# Shaping a minibinder against an Actinomycetes death domain-containing protein

A helical tyrosine, surrounded by nonpolar side chains, marks the binding site on our target, a death domain-containing protein from Actinomycetes. Its partner here is a 94-residue minibinder.

Target: MPATPDHHLPGECRDWLRALADDLIPAVGPMPSAAAAGIDSGQLDVVLRARPDLLPDLLRAWTSTTGLPAGAALKHLRELDDAGYQAVLLAAAGSYYTNREVRELLGYTGQQPRTVQIAEDIDEDLLLRVVERGPLYRPA

Starting binder: DKEFPNPLKGKLSDEHAEILYVFLRGHLGPRVAELFKKLVEGKFTERDFPEFMEILKRKASENEDSRDVFELFRDAFNGNSPELRKIYERYFNQ

Predicted structure:
């Protein structure tokens, strides 16, 4: 069965977040915008399940700014609803920076099998020279 | 007081850096966020690097949610230039 309503965002709220997303996290160089990274999709639900305290503020931010252009919505939140603004920032950032594609673009992450291993992390990080066989390290 | 290269240079706009700062502060606490701010502003030194990574590594062992953040920075420092990898090796091979 799909998730229950108490941690499920209405489709309109997701559309609203996607409309704001690129004002928060625009595309820069090789990095996708927040909308292109899909911050309004399944990763957002994972973030909100881990941080259910954000949901009331996020929903209020949405309903109080629905219909506004993204810049105006964000200005309204910054000026009149800081808790809503912070919830939007944390939810967007959480979804974006835990997204696998984003993490791979910021560094090569698919090569590290276990980070909870007890071994000296420095030695294991130096063994990430196997990662250099993974092609994304040398962009020039 | 040696300069420490920003491993995310060219990958973070000012807006992205502000958002990541807010996320780090809210998720991992003010000290990590302040060190990240120094990194973005070009004020991060070799002395700051072991502290920054040690806090991230400690938080990563406390829960899985913080692990993604540690991996993001570990991989950024190791993966984005040979110069940064040498600096990383120096502090974690001592």
């Amino acid at each position: 069965m799909p998730a229950t309503p108490d941690h499920h965002l209405p489709g309109e709220c997701r559309d609203w977040l996607r409309a704001l997303a690129d004002d928060l996290i625009p595309a820069v160089g090789p990095m996708p915008s927040a909308a292109a990274a899909g911050i309004d999709s399944g990763q957002l639900d994972v973030v909100l399940r881990a941080r259910p305290d954000l949901l009331p503020d996020l929903l209020r931010a949405w309903t109080s700014t629905t219909g506004l252009p993204a810049g105006a919505a964000l200005k309204h939140l910054r000026e009149l609803d800081d808790a809503g603004y912070q919830a939007v920032l944390l939810a967007a950032a959480g979804s974006y920076y835990t997204n696998r594609e984003v993490r791979e673009l910021l560094g090569y992450t698919g090569q590290q099998p276990r980070t909870v291993q007890i071994a000296e992390d420095i030695d294991e990080d130096l063994l990430l020279r196997v990662v250099e066989r993974g092609p994304l390290y040398r962009p020039a | 007081d040696k300069e420490f290269p920003n491993p995310l240079k060219g990958k973070l706009s000012d807006e992205h850096a502000e958002i990541l700062y807010v996320f780090l502060r809210g998720h991992l606490g003010p000290r990590v966020a302040e060190l990240f701010k120094k990194l973005v502003e070009g004020k991060f030194t070799e002395r700051d690097f072991p502290e920054f990574m040690e806090i991230l590594k400690r938080k990563a062992s406390e829960n899985e949610d913080s692990r993604d953040v540690f991996e993001l920075f570990r991989d950024a420092f190791n993966g984005n230039s040979p110069e940064l990898r040498k600096i990383y090796e120096r502090y974690f091979n001592q």

All structures and changes in binding are computed, with no measurement to confirm them. Each variant is built on the incumbent, the best design so far, and compared with it. Residues belong to the binder unless labelled as the target's.

## L12V, H16W, D68Y and R74Q

The predicted annotation for this set is affinity-reducing. In the incumbent, Leu12 touches target Tyr97, His16 hydrogen-bonds to the backbone of target Pro26, Asp68 pairs with target Arg103, and Arg74 has no steady partner. The variant cannot be placed reliably, and no single mutation can be blamed.

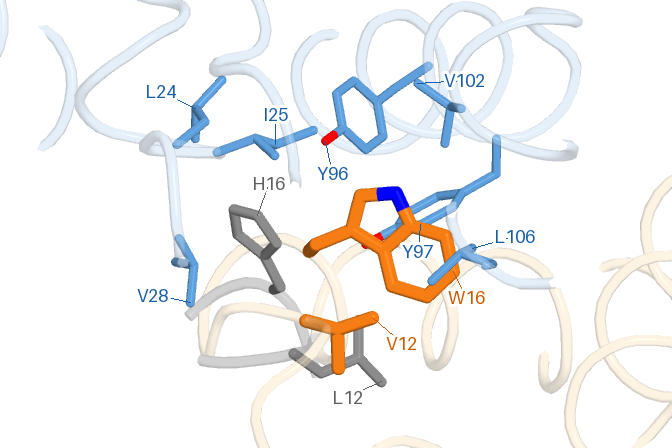
H16W and L12V are overlaid on the earlier pose near target Ile25 and Tyr97, with old side chains gray, new ones orange and target residues blue. Only one of the repeated predictions is pictured each time, with dashes for its possible hydrogen bonds; the description keeps to bonds found in a majority of the models.

## L12W

The predicted affinity conferred by L12W trails the incumbent's. Leu12 reaches from a loop to target Tyr97. Tryptophan may be too bulky there, although the variant's binding geometry is uncertain.

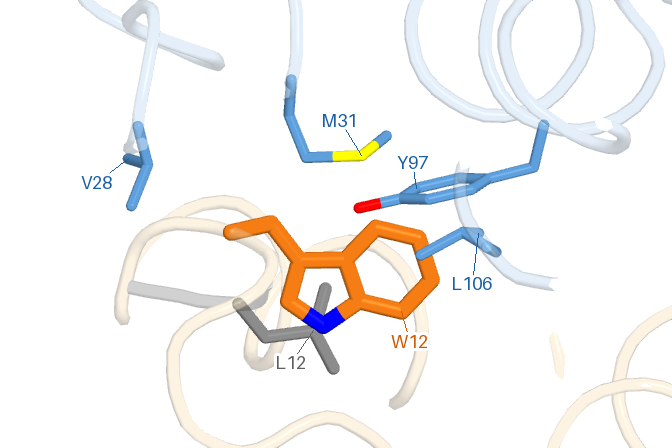
L12W is overlaid on the earlier pose near target Met31 and Tyr97.

## N80F

Variant N80F is predicted to be affinity-lowering. Asn80, in helix 4, hydrogen-bonds to the backbone of target Leu106. No dependable pose emerges, but a phenyl ring cannot supply that bond, which may explain the loss.

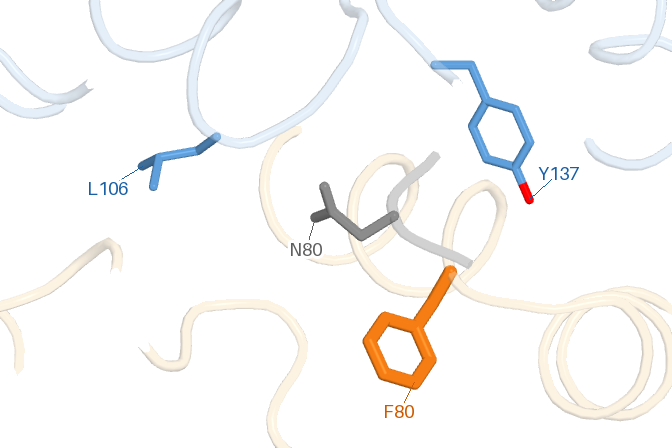
N80F is overlaid on the earlier pose near target Leu106 and Tyr137.

## H16I, I19W, R67W and N93F

The computed annotation for this group is affinity-reducing. His16 and Ile19, in helix 1, both lean on target Ile25, while Arg67 and Asn93 make no lasting contact. Lost hydrogen bonding or crowding could be responsible, but the new arrangement is unresolved.

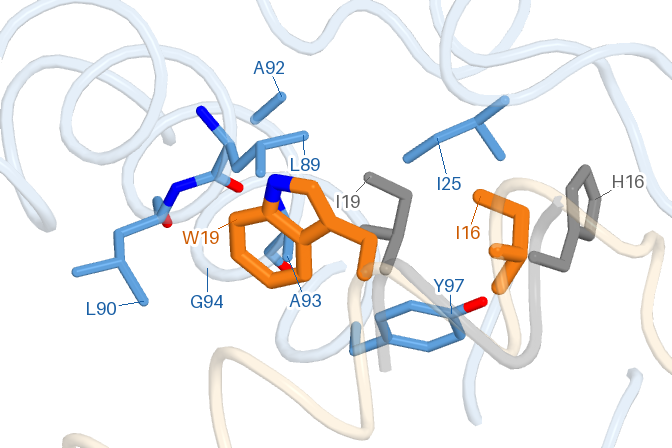
H16I and I19W are overlaid on the earlier pose near target Ile25 and Ala93.

## D68Q

The predicted affinity conferred by D68Q far exceeds the incumbent's. Asp68, in helix 4, forms a salt bridge with target Arg103. Glutamine gives that up but stays against target Thr98 and Arg103 and hydrogen-bonds to target Gln43.

The binder shifts: His16 gains a hydrogen bond to target Tyr97, Asn63 and Glu64 meet target Ala50 and Val46, and Lys11 loses its bond to the backbone of target Leu106. A longer, neutral amide apparently serves better here than a charge pair. D68Q is carried forward.

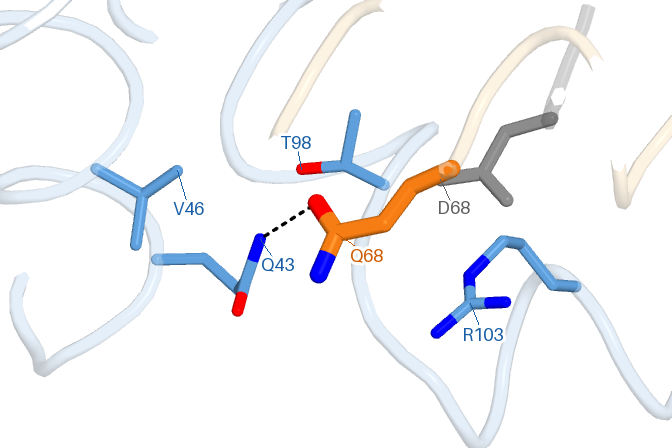
D68Q is shown with target Gln43, Thr98 and Arg103.

## Q68F

Variant Q68F is modelled as affinity-lowering. The ring reaches target Tyr97 but forfeits the hydrogen bond to target Gln43. As the pose shifts, target Tyr97 loses its contact with Leu12 and a hydrogen bond from His16. The added packing seems poor compensation.

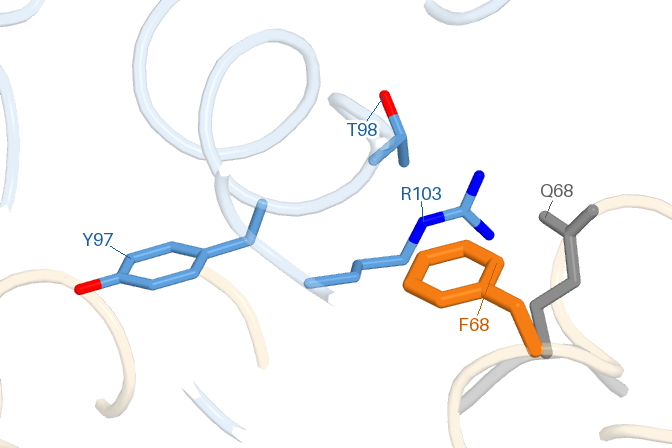
Q68F is shown with target Tyr97, Thr98 and Arg103, the old binder overlaid on the new pose.

## K11T, H16Y, F23M and E71S

The predicted annotation for these mutations is strongly affinity-reducing. Each replaces an interface residue: Lys11 meets target Leu106, His16 bonds to target Pro26 and Tyr97, Phe23 covers target Ala93 and Gly94, and Glu71 pairs with target Arg103. Their effects cannot be separated, and the variant has no trustworthy pose.

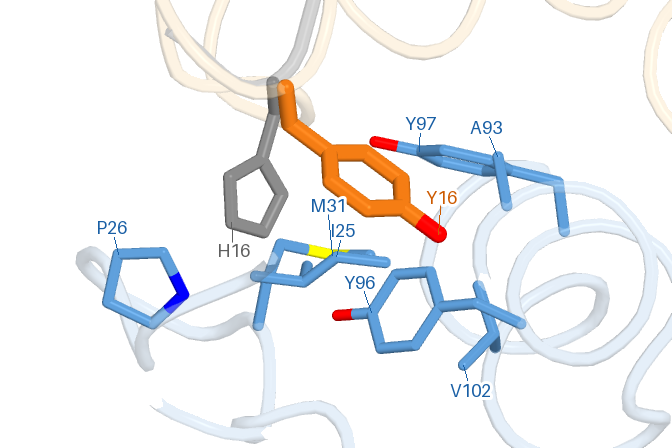
H16Y is overlaid on the earlier pose near target Pro26 and Tyr97.

## L8G

The expected affinity with L8G falls far below the incumbent's. Loop residue Leu8 rests against target Leu106. Glycine removes that nonpolar side chain and probably loosens the loop, though the resulting complex is uncertain.

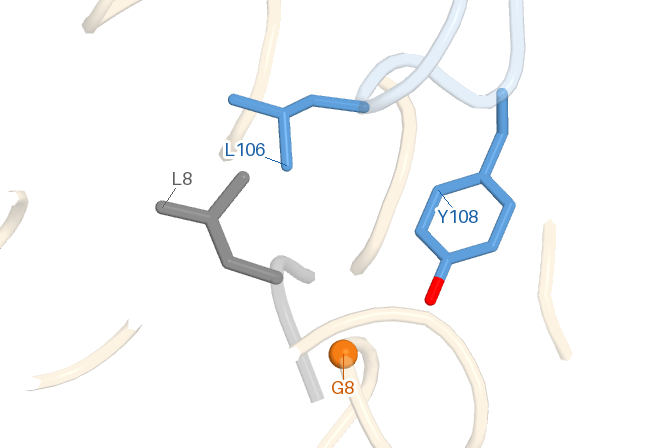
L8G is shown with target Leu106 and Tyr108.

## E64D

Variant E64D is predicted to be sharply affinity-lowering. Glu64, in helix 4, lies against target Val46 and forms a salt bridge with target Arg49. Aspartate keeps the charge but is one methylene shorter, suggesting that reach matters. No reliable pose is available to confirm this.

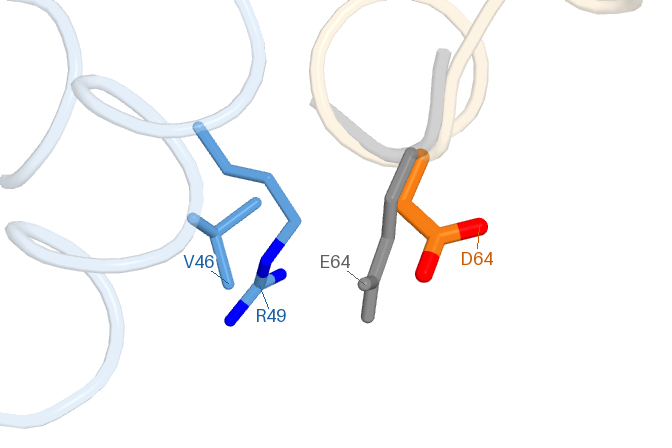
E64D is overlaid on the earlier pose near target Val46 and Arg49.

## P5T, K11Y, S13D and P82W

The computed annotation for this combination is strongly affinity-reducing. Loop residues Lys11 and Ser13 touch target Leu106 and Val28 respectively, while neither proline has a steady partner. A charge beside valine could be costly, but the variant's placement is unclear and the cause stays open.

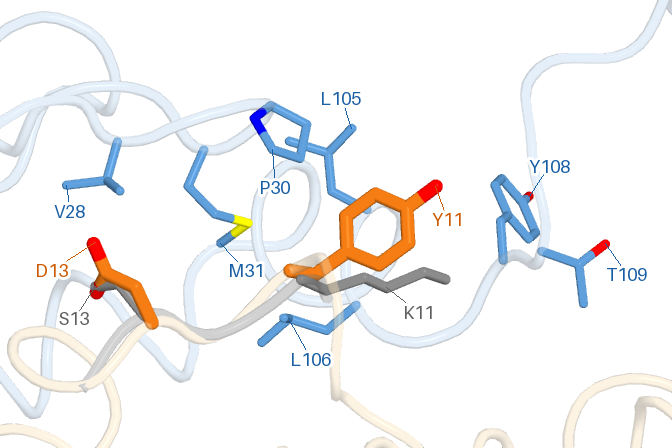
K11Y and S13D are overlaid on the earlier pose near target Val28 and Leu106.

## K9R, I19A, H27F and F49M

The modelled affinity conferred by this set trails the incumbent's. In helix 1, Ala19 keeps target Ile25 but no longer reaches target Ala93, while Phe27 keeps target Arg51 and adds target Leu90. Positions 9 and 49 stay off the interface. The binder shifts, gaining Lys11 contacts but drawing Asn63 and Glu64 away from target Ala50 and Val46, perhaps an unfavorable trade.

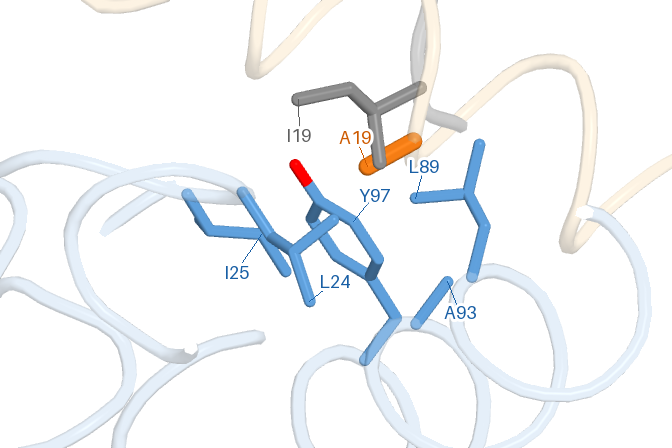
I19A is shown with target Ile25 and Ala93.

## D65L

Variant D65L is predicted to be affinity-enhancing. Asp65, in helix 4, only grazes a largely nonpolar patch, whereas leucine settles against target Val47, Ala50 and Thr98. Replacing a carboxylate with hydrocarbon there plausibly outweighs a His16 hydrogen bond to target Tyr97, lost as the pose adjusts. D65L joins the incumbent.

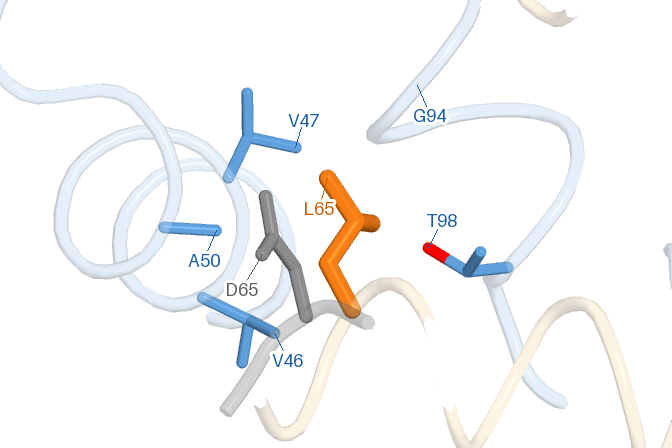
D65L is shown with target Val47, Ala50 and Thr98.

## H16T, N63V, L72W and D75T

The predicted annotation for this group is strongly affinity-reducing. In the incumbent, His16 bonds to target Pro26, Asn63 meets target Ala50, Leu72 lies against target Arg103 and Leu106, and Asp75 skims target Gly107 and Tyr108. Threonine may be too short at 16, or tryptophan too large at 72, but the modelled complex is too uncertain to tell.

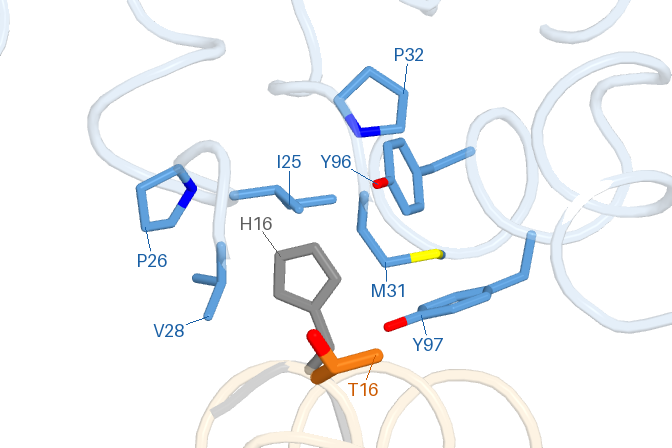
H16T is overlaid on the earlier pose near target Pro26 and Tyr97.

## E15I, V22E, A76I and N93G

The computed affinity conferred by these mutations exceeds the incumbent's. In helix 1, Ile15 meets target Pro26 where glutamate had no steady partner, and Glu22 retains valine's contact with target Leu89. In helix 4, Ile76 sits against target Leu106, which alanine only brushed. Position 93 stays off the interface.

The pose shifts, with Lys11 bonding to the backbone of target Leu105 and His16 leaving target Ile25 and Tyr96. Extra nonpolar coverage may help, though no mutation is tested alone. All four are carried forward.

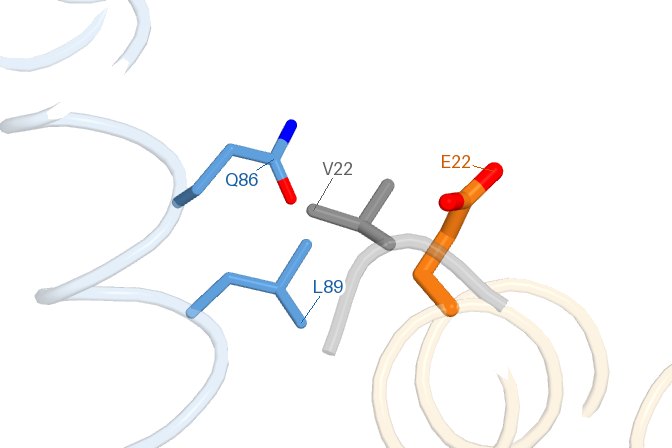
V22E is shown with target Gln86 and Leu89.

## E22K, L65Y, L72F and N80M

This variant is modelled as sharply affinity-lowering. Lys22 still touches target Leu89, Tyr65 adds target Val46 and Thr98, and Phe72 adds target Tyr97. However, Met80 loses the hydrogen bond to target Leu106, and Leu12 leaves target Tyr97 as the binder moves. The larger rings may gain contact at the expense of overall fit.

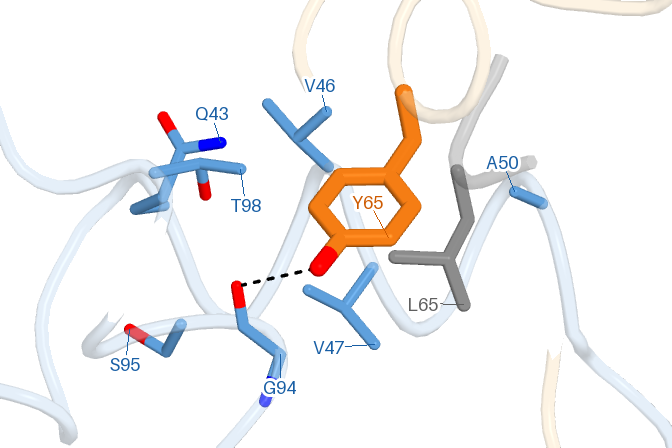
L65Y is shown with target Val46, Val47 and Thr98.

## L20W

The predicted annotation for L20W is affinity-reducing. In helix 1, tryptophan keeps leucine's contact with target Tyr97 and extends to target Leu106. Despite some gains elsewhere, Leu8 and Lys11 stop packing against target Leu106, and Leu12 loses target Tyr97. The indole appears to compete with the binder's own loop.

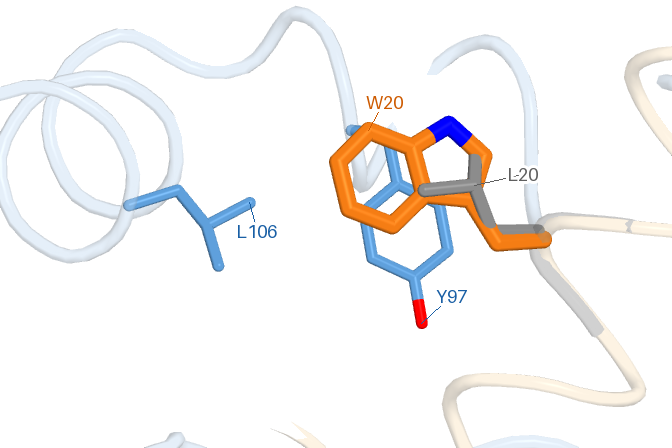
L20W is shown with target Tyr97 and Leu106.

## H16A, L72I, F92L and Q94W

The expected affinity with this set falls far below the incumbent's. Ala16 keeps a backbone hydrogen bond to target Tyr97 but loses histidine's hold on target Pro26, Val28 and Met31. Ile72 trades target Leu106 for target Thr98, Leu92 grazes target Glu124, and Trp94 finds no partner. The losses at 16 are a plausible cause, though not an isolated one.

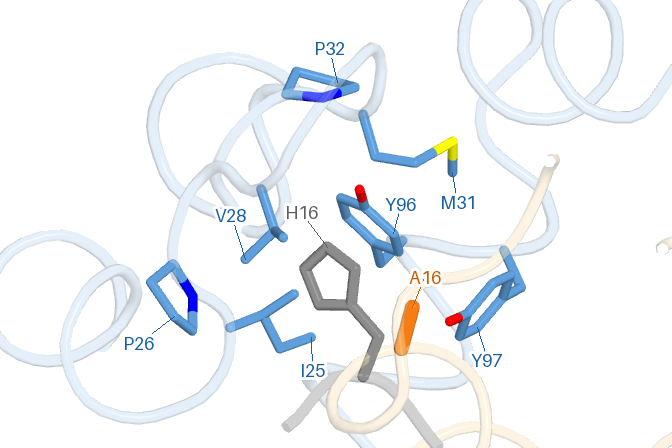
H16A is shown with target Pro26, Val28 and Met31.

## F92D

Variant F92D is predicted to be roughly affinity-preserving. Neither side chain at this helix 5 position steadily engages the target, which may explain the tolerance. Lys11, Leu12 and Ile19 lose some packing without evident cost. The incumbent keeps Phe92.

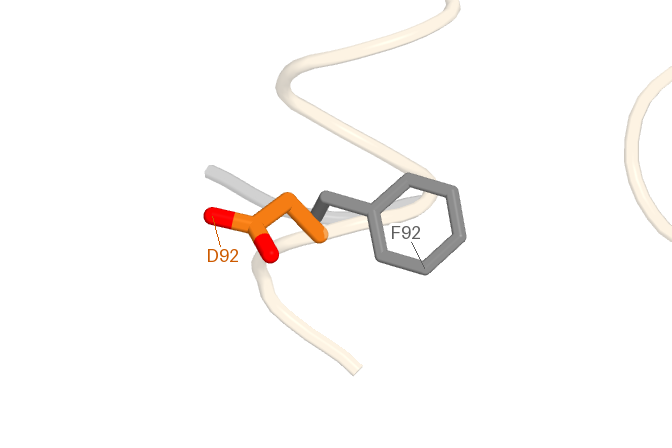
F92D is shown with the old binder overlaid on the new pose and no target residue close enough to draw.

## The resulting design

The best design overall carries E15I, V22E, D65L, D68Q, A76I and N93G. It is predicted to bind far better than the start, with a confidently modelled interface.

Final binder: DKEFPNPLKGKLSDIHAEILYEFLRGHLGPRVAELFKKLVEGKFTERDFPEFMEILKRKASENELSRQVFELFRDIFNGNSPELRKIYERYFGQ

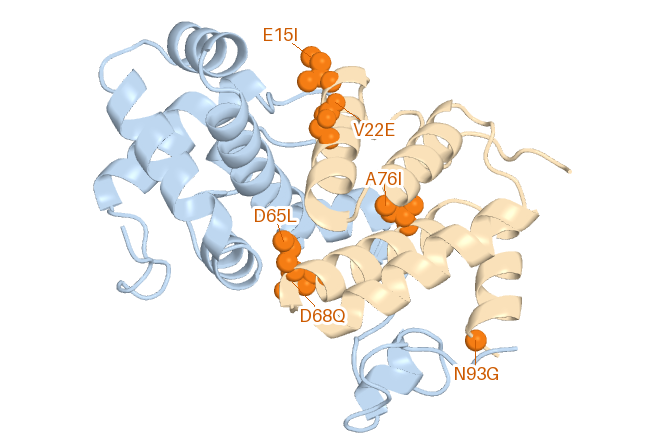
The final complex shows the target in pale blue and the binder in pale orange, with side chains that differ from the start as orange spheres.

## What this target wants from a binder

The predictions favor medium-sized aliphatic side chains around target Tyr97 and Leu106, supplied by Leu8, Leu12, Leu20, Leu72 and Ile76. Leu65 suits the patch at target Val47 and Ala50, while Ile15, Ile19 and Phe23 extend the nonpolar face along helix 1.

They also favor polar groups with enough reach: Gln68 for target Gln43, Asn80 for the backbone of target Leu106, and glutamate over aspartate at 64. Glu71 pairs with target Arg103, and His16 grips the target loop around Pro26. Every variant replacing that histidine fares worse, though always alongside other mutations.

The predictions argue against tryptophan at 12 or 20, phenylalanine at 68 or 80, aspartate at 65 or 68, and glycine at 8. Added bulk looks most promising where the existing side chain only grazes a nonpolar surface, and least where it displaces a neighbor or sacrifices a hydrogen-bonding group.